# Mutating a minibinder against the pseudouridine synthase RluA

Target, the dual-specificity RNA pseudouridine synthase RluA from Pseudomonadota: MPSEVTIVHLDEDLIAIDKPAGLLSVPGRGPDKQDCASGRVQARHPGALVVHRLDQATSGLLVFARHLAAQQALSRAFEQRQVQKHYVAVVWGDPGASGLIDLPLAADWPNRPRQLVDPVHGRPSQTAWQRLAFDGVQSRLALAPLTGRAHQLRVHLLAIGHPIVGDALYDPERPAPRLLLHAQALSLPHPQGQQLHLECPCPF

Starting binder: MKLSDEEFEELVELFEEELERVAKASGVTKFSKEDLDFVIRHFLGLNVDFSEDDDEIKEKLVAALMRKFKDYLEQ

Backbone model:
């Protein structure tokens, strides 16, 4: 029904939105996968250019460039780990007060779109976490991925025995209405040079 | 990984749309070689799931797209 997305920040160089859970970041293959965040943003801002993605099931901050120079600057910032990313998740169980997950990741090619820990051929991947609360069954975590590999937070948390609540791909036997993973804040160098801090509220 | 001819043709169509969007957003009709190389590599990174062992295939795709879209290059 609604085809709009919430704009969190808009200036001459970039647009930030709060992507809803369940919406693709960019178009997929086939006629049923054309509705996506990039398309909705481009409908109002035709020059919006993709710089990064969130998983379809993940909600939260997604940033677009408004011209090539901004796209280059923002893409470089993501690649060079100059973007500080903060997520909130709810996981099953209690992983403890804090930690660092340092496990290399690769595509699980026969079982696309799945990813896996691959100690031999995987790309370096690191996720820091801090427990915010534990209710006896589930833990709320602040997550800071230091890398941006596909499904990184989902696969890393699964790998330490604490899958994210509602993960239909990696924990299908415990369904929930949505994946409880939200991209809550980004701190990044603006294309004009100043540090920009973006936030959006966690909906769970 | 290996792309079929049909998969490559789909990729070319998607890339042309993206390249035109970048050109319009940036107020240009031609690109430096460096800028076109960036747009190609960025597009491929978003639309193709390369493993770390796919470097040769990736470079072949970059070269193919650079040749296919050479008319967008500055003189």
């Amino acid at each position: 029904m609604p085809s709009e997305v919430t704009i969190v920040h808009l200036d001459e160089d970039l647009i930030a939105i709060d992507k809803p859970a369940g919406l693709l970041s960019v178009p997929g293959r086939g006629p049923d996968k054309q509705d996506c965040a990039s398309g909705r943003v481009q409908a109002r801002h035709p020059g919006a250019l993709v710089v990064h993605r969130l998983d379809q099931a993940t909600s939260g901050l997604l940033v677009f460039a408004r011209h090539l120079a901004a796209q280059q600057a923002l893409s470089r910032a993501f690649e060079q780990r100059q973007v500080q990313k903060h997520y909130v998740a709810v996981v099953w169980g209690d992983p403890g007060a804090s930690g660092l997950i340092d496990l290399p990741l690769a595509a699980d090619w026969p079982n696309r779109p799945r990813q896996l820990v691959d100690p031999v051929h995987g790309r370096p991947s690191q996720t820091a976490w801090q427990r915010l609360a534990f209710d006896g069954v589930q833990s709320r975590l602040a997550l800071a991925p230091l890398t941006g590999r596909a499904h990184q937070l989902r696969v890393h948390l699964l790998a330490i025995g604490h899958p994210i609540v509602g993960d239909a791909l990696y924990d299908p036997e415990r369904p929930a209405p949505r994946l409880l993973l939200h991209a809550q804040a980004l701190s990044l160098p603006h294309p004009q040079g100043q540090q920009l801090h973006l936030e959006c509220p966690c909906p769970f | 990984m290996k792309l079929s001819d049909e998969e490559f043709e789909e990729l070319v169509e998607l890339f042309e749309e993206e390249l035109e969007r970048v050109a319009k957003a940036s107020g240009v009709t031609k690109f430096s070689k460096e800028d076109l190389d960036f747009v190609i590599r960025h597009f491929l990174g978003l639309n193709v799931d390369f493993s770390e062992d796919d470097d040769e295939i990736k470079e072949k795709l970059v070269a193919a797209l650079m040749r296919k879209f050479k008319d967008y290059l500055e003189q």

Every structure and binding effect described here is predicted by computation, not measured.

## 1. Positions 7 and 39

The first mutant changes binder glutamate 7 to serine and valine 39 to tyrosine, and computed binding goes down sharply. The original residues only graze target Arg29 and Leu68, respectively. The mutant cannot be placed reliably on the target, so contacts offer no explanation, and the starting binder remains the baseline.

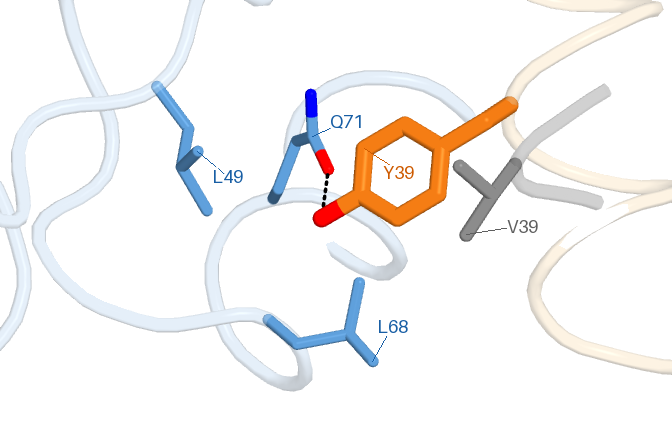
Valine 39 to tyrosine near target Leu49, Leu68 and Gln71, with the old side chain gray, the new one orange and target residues blue. Only one of the repeated predictions is pictured each time, with dashes for its possible hydrogen bonds; a bond that most other predictions lack is treated as absent in the text.

## 2. Positions 21 and 26

Changing arginine 21 to threonine and serine 26 to glutamate, both in the first helix, is predicted to be beneficial. Thr21 still rests on target Leu49 but gives up arginine's contacts with Gln42 and Pro46. Glu26 keeps serine's hydrogen bond to the target Leu68 backbone and also packs against that residue, plausibly through its longer carbon chain. Farther off, binder Asp49 and Glu52 gain hydrogen bonds to target Gln115 and His121. Both mutations enter the baseline, with the credit undivided.

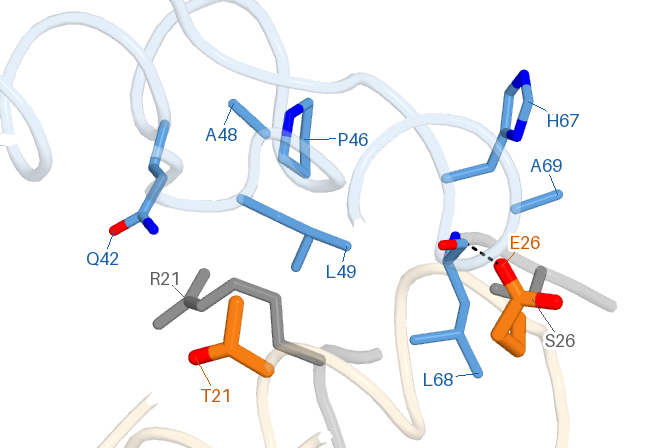
Arginine 21 to threonine and serine 26 to glutamate, with target Gln42, Pro46, Leu49 and Leu68.

## 3. Positions 49 and 52

With aspartate 49 to asparagine and glutamate 52 to tyrosine, this loop mutant scores below the baseline. Asn49 preserves the hydrogen bond to target Gln115 but leaves Ala107. Tyr52 loses the backbone hydrogen bond to target His121 and only brushes Arg123. Removing acidic groups near an arginine may contribute to the loss.

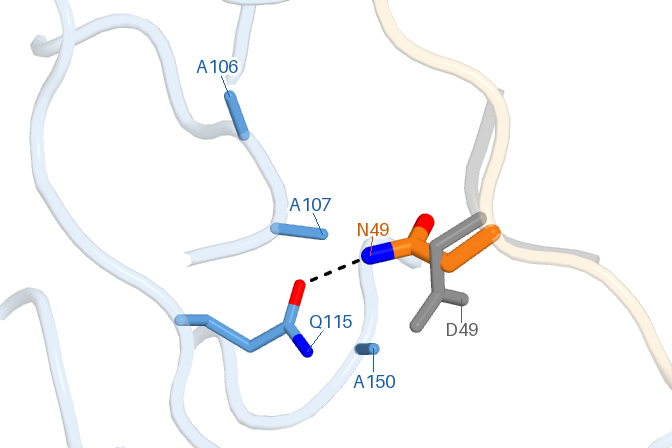
Aspartate 49 to asparagine beside target Ala107 and Gln115.

## 4. Positions 1, 7, 10 and 51

Methionine 1 to isoleucine, glutamate 7 to lysine, glutamate 10 to phenylalanine and serine 51 to aspartate are together predicted to be deleterious. Ile1 still lies against target Trp109, and Asp51 adds a hydrogen bond to it. However, Lys7 replaces a salt bridge to target Arg112 with a close approach of like charges, while Phe10 covers target Gly28 and Arg29 without glutamate's salt bridge. Poorer charge pairing is the likely cost.

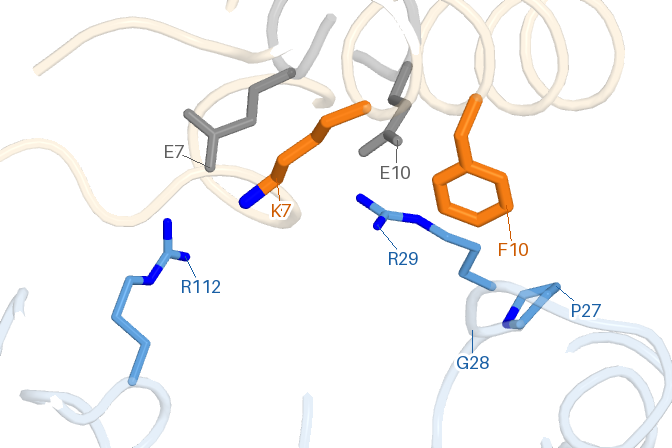
Glutamate 10 to phenylalanine and glutamate 7 to lysine, with target Gly28, Arg29 and Arg112.

## 5. Positions 7, 38, 50 and 52

This mutant combines glutamate 7 to aspartate, phenylalanine 38 to tyrosine, phenylalanine 50 to methionine and glutamate 52 to aspartate, and it scores far below the baseline. In the second helix, Phe38 nestles against target Leu68, Gln71, Gln72 and Ser75. Tyrosine retains only Leu68 and Gln72, perhaps because its hydroxyl shifts the ring. Asp52 loses the bond to target His121, Asp7 switches from target Arg112 to Arg29, and position 50 remains marginal.

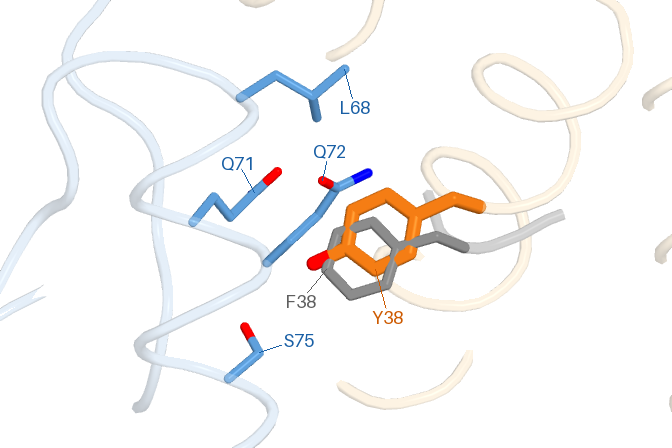
Phenylalanine 38 to tyrosine against target Leu68, Gln71, Gln72 and Ser75.

## 6. Positions 38 and 39

Computed binding goes down steeply with phenylalanine 38 to isoleucine and valine 39 to glutamine. No dependable binding arrangement emerges. A branched side chain may be a poor substitute for the flat ring, but either mutation could be responsible.

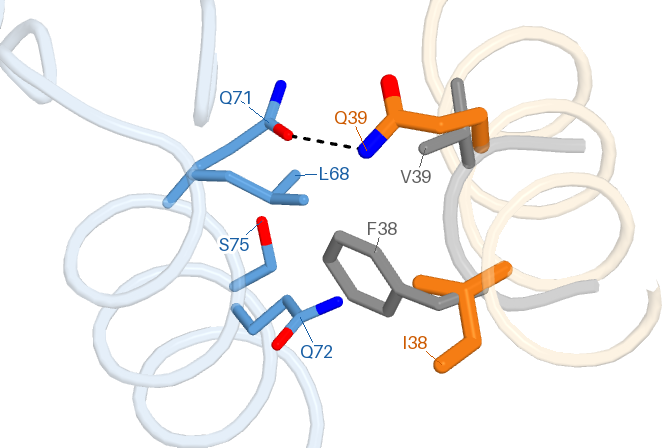
Phenylalanine 38 to isoleucine and valine 39 to glutamine, with target Leu68, Gln71, Gln72 and Ser75.

## 7. Positions 3, 17, 21 and 51

With leucine 3 to isoleucine, glutamate 17 to methionine, threonine 21 to isoleucine and serine 51 to asparagine, computed binding goes up. Ser51 hardly reaches the target, whereas Asn51 packs on target Ala106 and Ala107 and hydrogen-bonds to the Ala107 backbone. That is the most evident gain, although it is not tested alone: Ile3 and Ile21 loosen their predecessors' contacts with target Trp109 and Leu49, and Met17 finds no stable partner. All four mutations are carried forward.

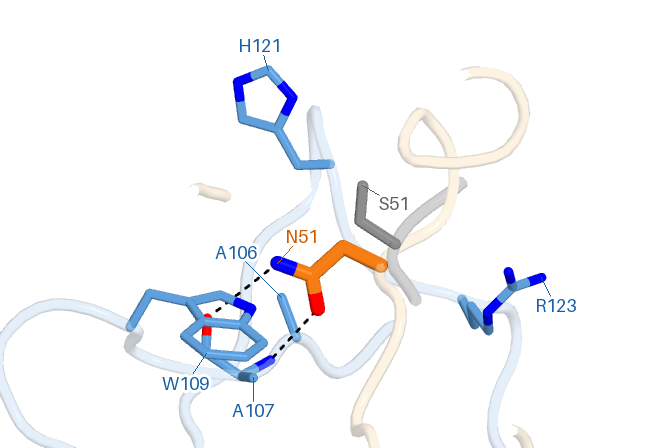
Serine 51 to asparagine among target Ala106, Ala107, His121 and Arg123.

## 8. Positions 26 and 38

Glutamate 26 to leucine with phenylalanine 38 to tyrosine is predicted to be strongly deleterious. Leu26 packs on target Leu68, but its hydrocarbon side chain cannot supply the backbone hydrogen bond. Tyr38 trades packing on target Gln71 and Ser75 for a hydrogen bond to Gln71. Binder Asp35 also loses target Leu68 and Gln72, suggesting that the whole patch is disturbed.

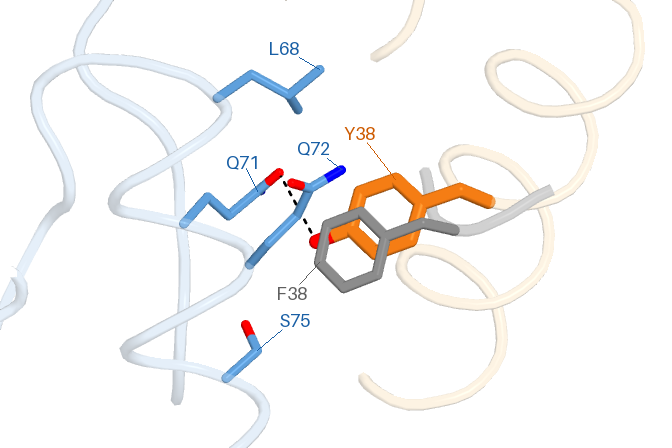
Phenylalanine 38 to tyrosine beside target Leu68, Gln71, Gln72 and Ser75.

## 9. Positions 21, 38, 39 and 52

A mutant carrying isoleucine 21 to glutamate, phenylalanine 38 to glycine, valine 39 to isoleucine and glutamate 52 to glutamine scores far below the baseline. Glycine removes the ring's packing and tends to destabilize helices, and the new contact of Ile39 with target Leu68 apparently cannot compensate. Neutral Gln52 loses both the salt bridge to target Arg123 and the bond to His121. Position 21 stays peripheral.

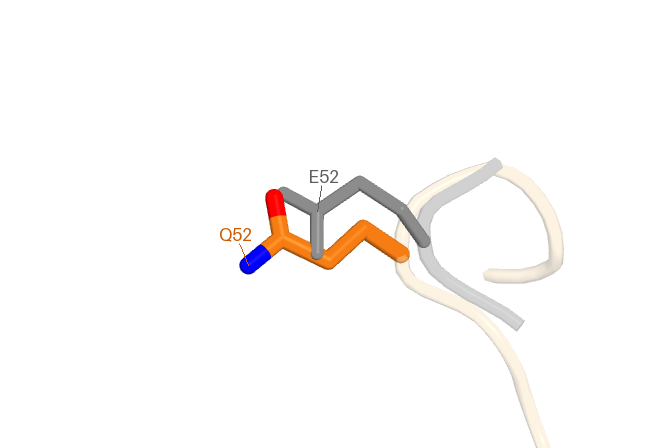
Glutamate 52 to glutamine, with the old binder laid onto the new pose and no target residue close enough to draw.

## 10. Positions 38 and 49

Phenylalanine 38 to asparagine and aspartate 49 to valine send computed binding a long way down. Small, polar Asn38 merely skims target Gln72. Val49 packs on target Ala107 and Ala150, but the hydrogen bonds to Gln115 and Trp109 disappear. Each position arguably receives the chemistry better suited to the other.

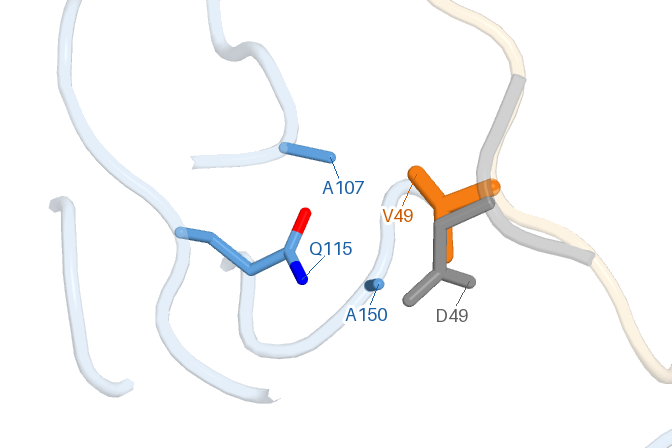
Aspartate 49 to valine near target Ala107, Gln115 and Ala150.

## 11. Positions 7 and 45

The pairing of glutamate 7 to aspartate and glycine 45 to asparagine scores above the baseline. Shorter Asp7 keeps the salt bridge to target Arg112 and releases Arg29, which binder Glu13 takes up. Binder Lys2 gains a backbone hydrogen bond to target Trp109, and binder Leu14 settles on target Gly28. Asn45 only grazes target Glu79, so the benefit may lie in these surrounding adjustments. This mutant becomes the baseline.

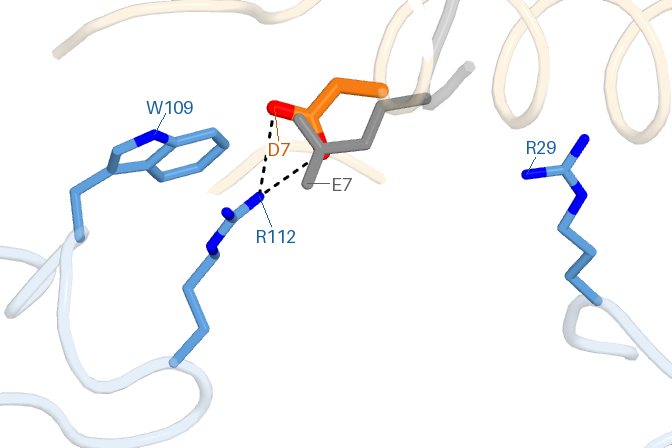
Glutamate 7 to aspartate with target Arg29, Trp109 and Arg112.

## 12. Positions 18 and 38

Computed binding goes down on changing glutamate 18 to serine and phenylalanine 38 to aspartate. Ser18 gives up only faint contacts with target Val50 and Gln71. Asp38 hydrogen-bonds to target Gln72, which seems an inadequate exchange for the ring's broad packing.

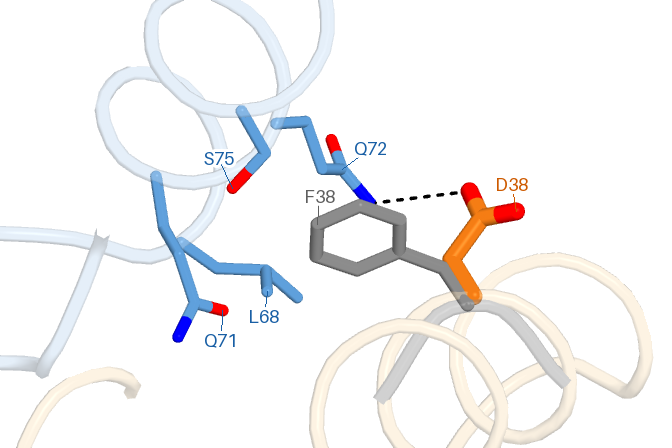
Phenylalanine 38 to aspartate facing target Leu68, Gln71, Gln72 and Ser75.

## 13. Positions 26 and 52

For glutamate 26 to phenylalanine and glutamate 52 to tryptophan, the predicted effect is severely deleterious. Phe26 loses hold of target Leu68, while Trp52 loses the bond to target His121 and scarcely meets Arg123. Added bulk creates no useful packing at either site.

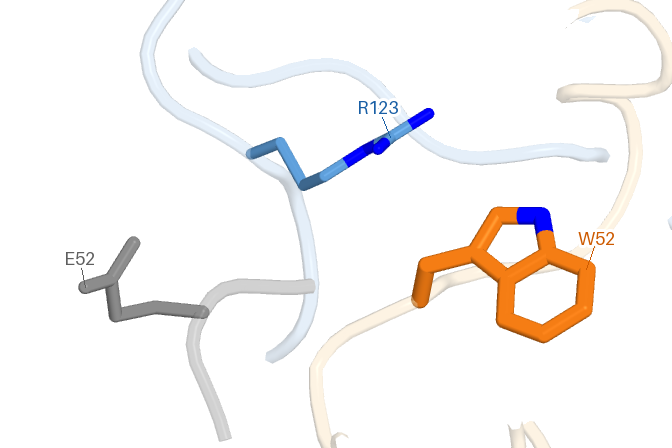
Glutamate 52 to tryptophan near target Arg123, with the old binder laid onto the new pose.

## 14. Positions 3, 10, 13 and 26

Isoleucine 3 to arginine, glutamate 10 to aspartate, glutamate 13 to asparagine and glutamate 26 to glutamine give a mutant that scores far below the baseline. Gln26 preserves the contacts with target Leu68, and Asp10 forms a salt bridge to target Arg29 as Asn13 loses one. Arg3 still touches target Trp109 but brings positive charge close to Arg112. Repulsion may explain why binder Lys2, Leu14 and Met17 also lose contacts.

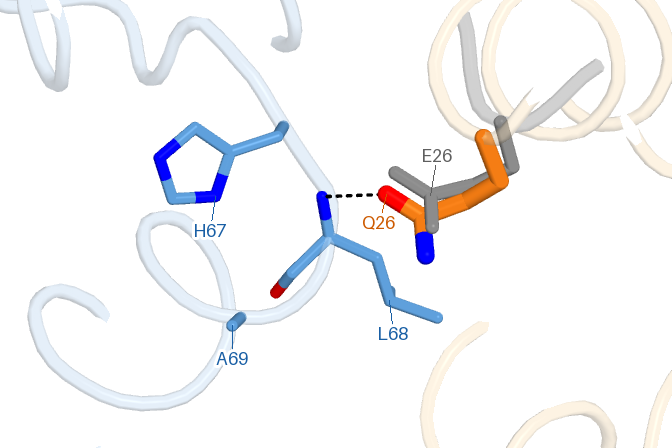
Glutamate 26 to glutamine beside target His67, Leu68 and Ala69.

## 15. Positions 2 and 42

Lysine 2 to glutamate with histidine 42 to asparagine is predicted to be neutral, and the baseline is retained. Position 2 bonds to target Trp109 through its backbone, which survives the charge reversal. Asn42 loses packing on target Val51 and Gln71 but keeps histidine's hydrogen bonds to Ser75 and the Val50 backbone, suggesting that these matter more than the ring.

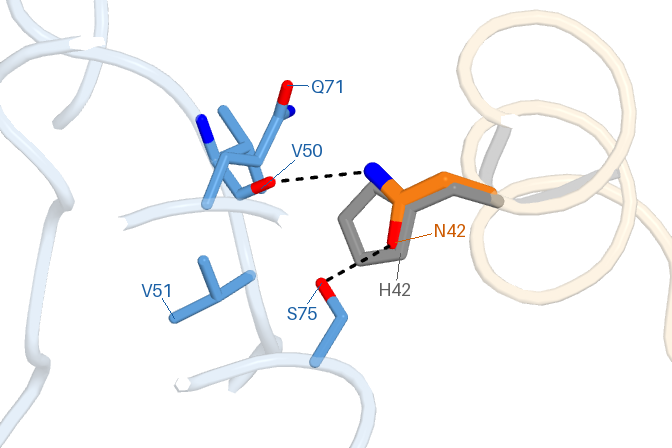
Histidine 42 to asparagine among target Val50, Val51, Gln71 and Ser75.

## 16. Positions 49 and 52

With aspartate 49 to serine and glutamate 52 to valine, computed binding goes far down. Ser49 loses target Gln115, Val52 loses His121 and Arg123, and binder Asn51 leaves target Ala106 and Ala107. The loop appears to shift as a unit, and new bonds from binder Asp53 and Asp55 to target Arg123 do not make up the loss.

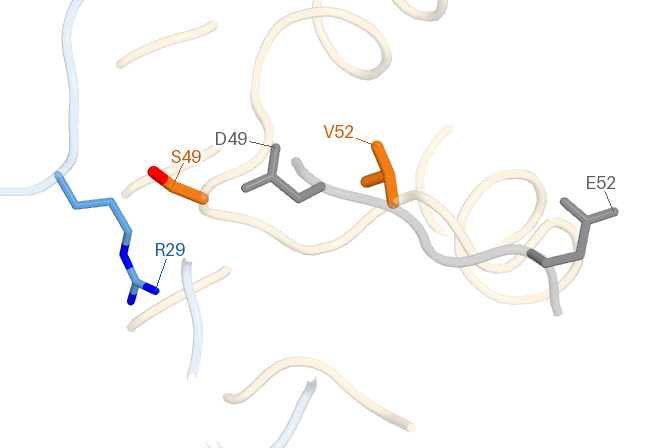
Aspartate 49 to serine and glutamate 52 to valine, with target Arg29 and the old binder laid onto the new pose.

## What the predictions favor

Mutant 11 is the best design, with computed binding far above that of the starting binder. It carries Ile3, Asp7, Met17, Ile21, Glu26, Asn45 and Asn51.

Final binder: MKISDEDFEELVELFEMELEIVAKAEGVTKFSKEDLDFVIRHFLNLNVDFNEDDDEIKEKLVAALMRKFKDYLEQ

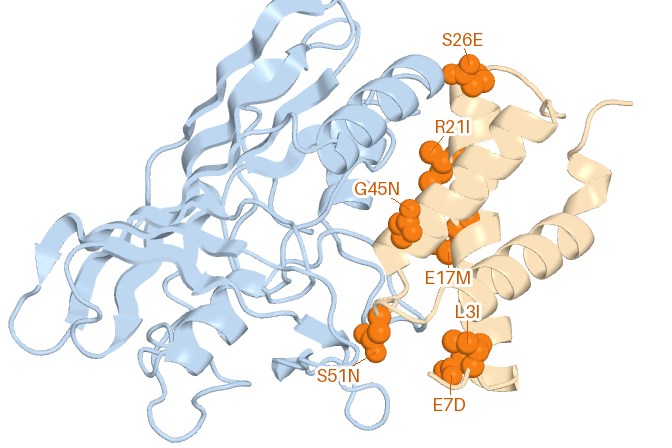
The whole final complex, with the target pale blue, the binder pale orange and side chains that differ from the start as orange spheres.

Because mutations always come in groups, preferences at single positions are inferences. The predictions favor phenylalanine at binder position 38, against target Leu68, Gln71, Gln72 and Ser75; every mutant replacing it scores lower. Nearby, position 26 suits glutamate, which both packs on target Leu68 and bonds to its backbone, and position 42 accepts histidine or asparagine as a hydrogen-bonding partner. Binder Asp35 and Leu46, never mutated, add a bond to target Gln72 and packing on Val50, Val51 and His52.

In the first helix, the predictions favor acidic residues at positions 7, 10 and 13, facing target Arg29 and Arg112, with nonpolar residues at 1 and 3 against Trp109. In the loop after the second helix, they favor Asp49, Asn51 and Glu52, which engage target Gln115, Ala107, His121 and Arg123. They disfavor positive charge near target Arg112, hydrophobic replacements at binder positions 26, 49 and 52, and trading the Phe38 ring for a polar contact.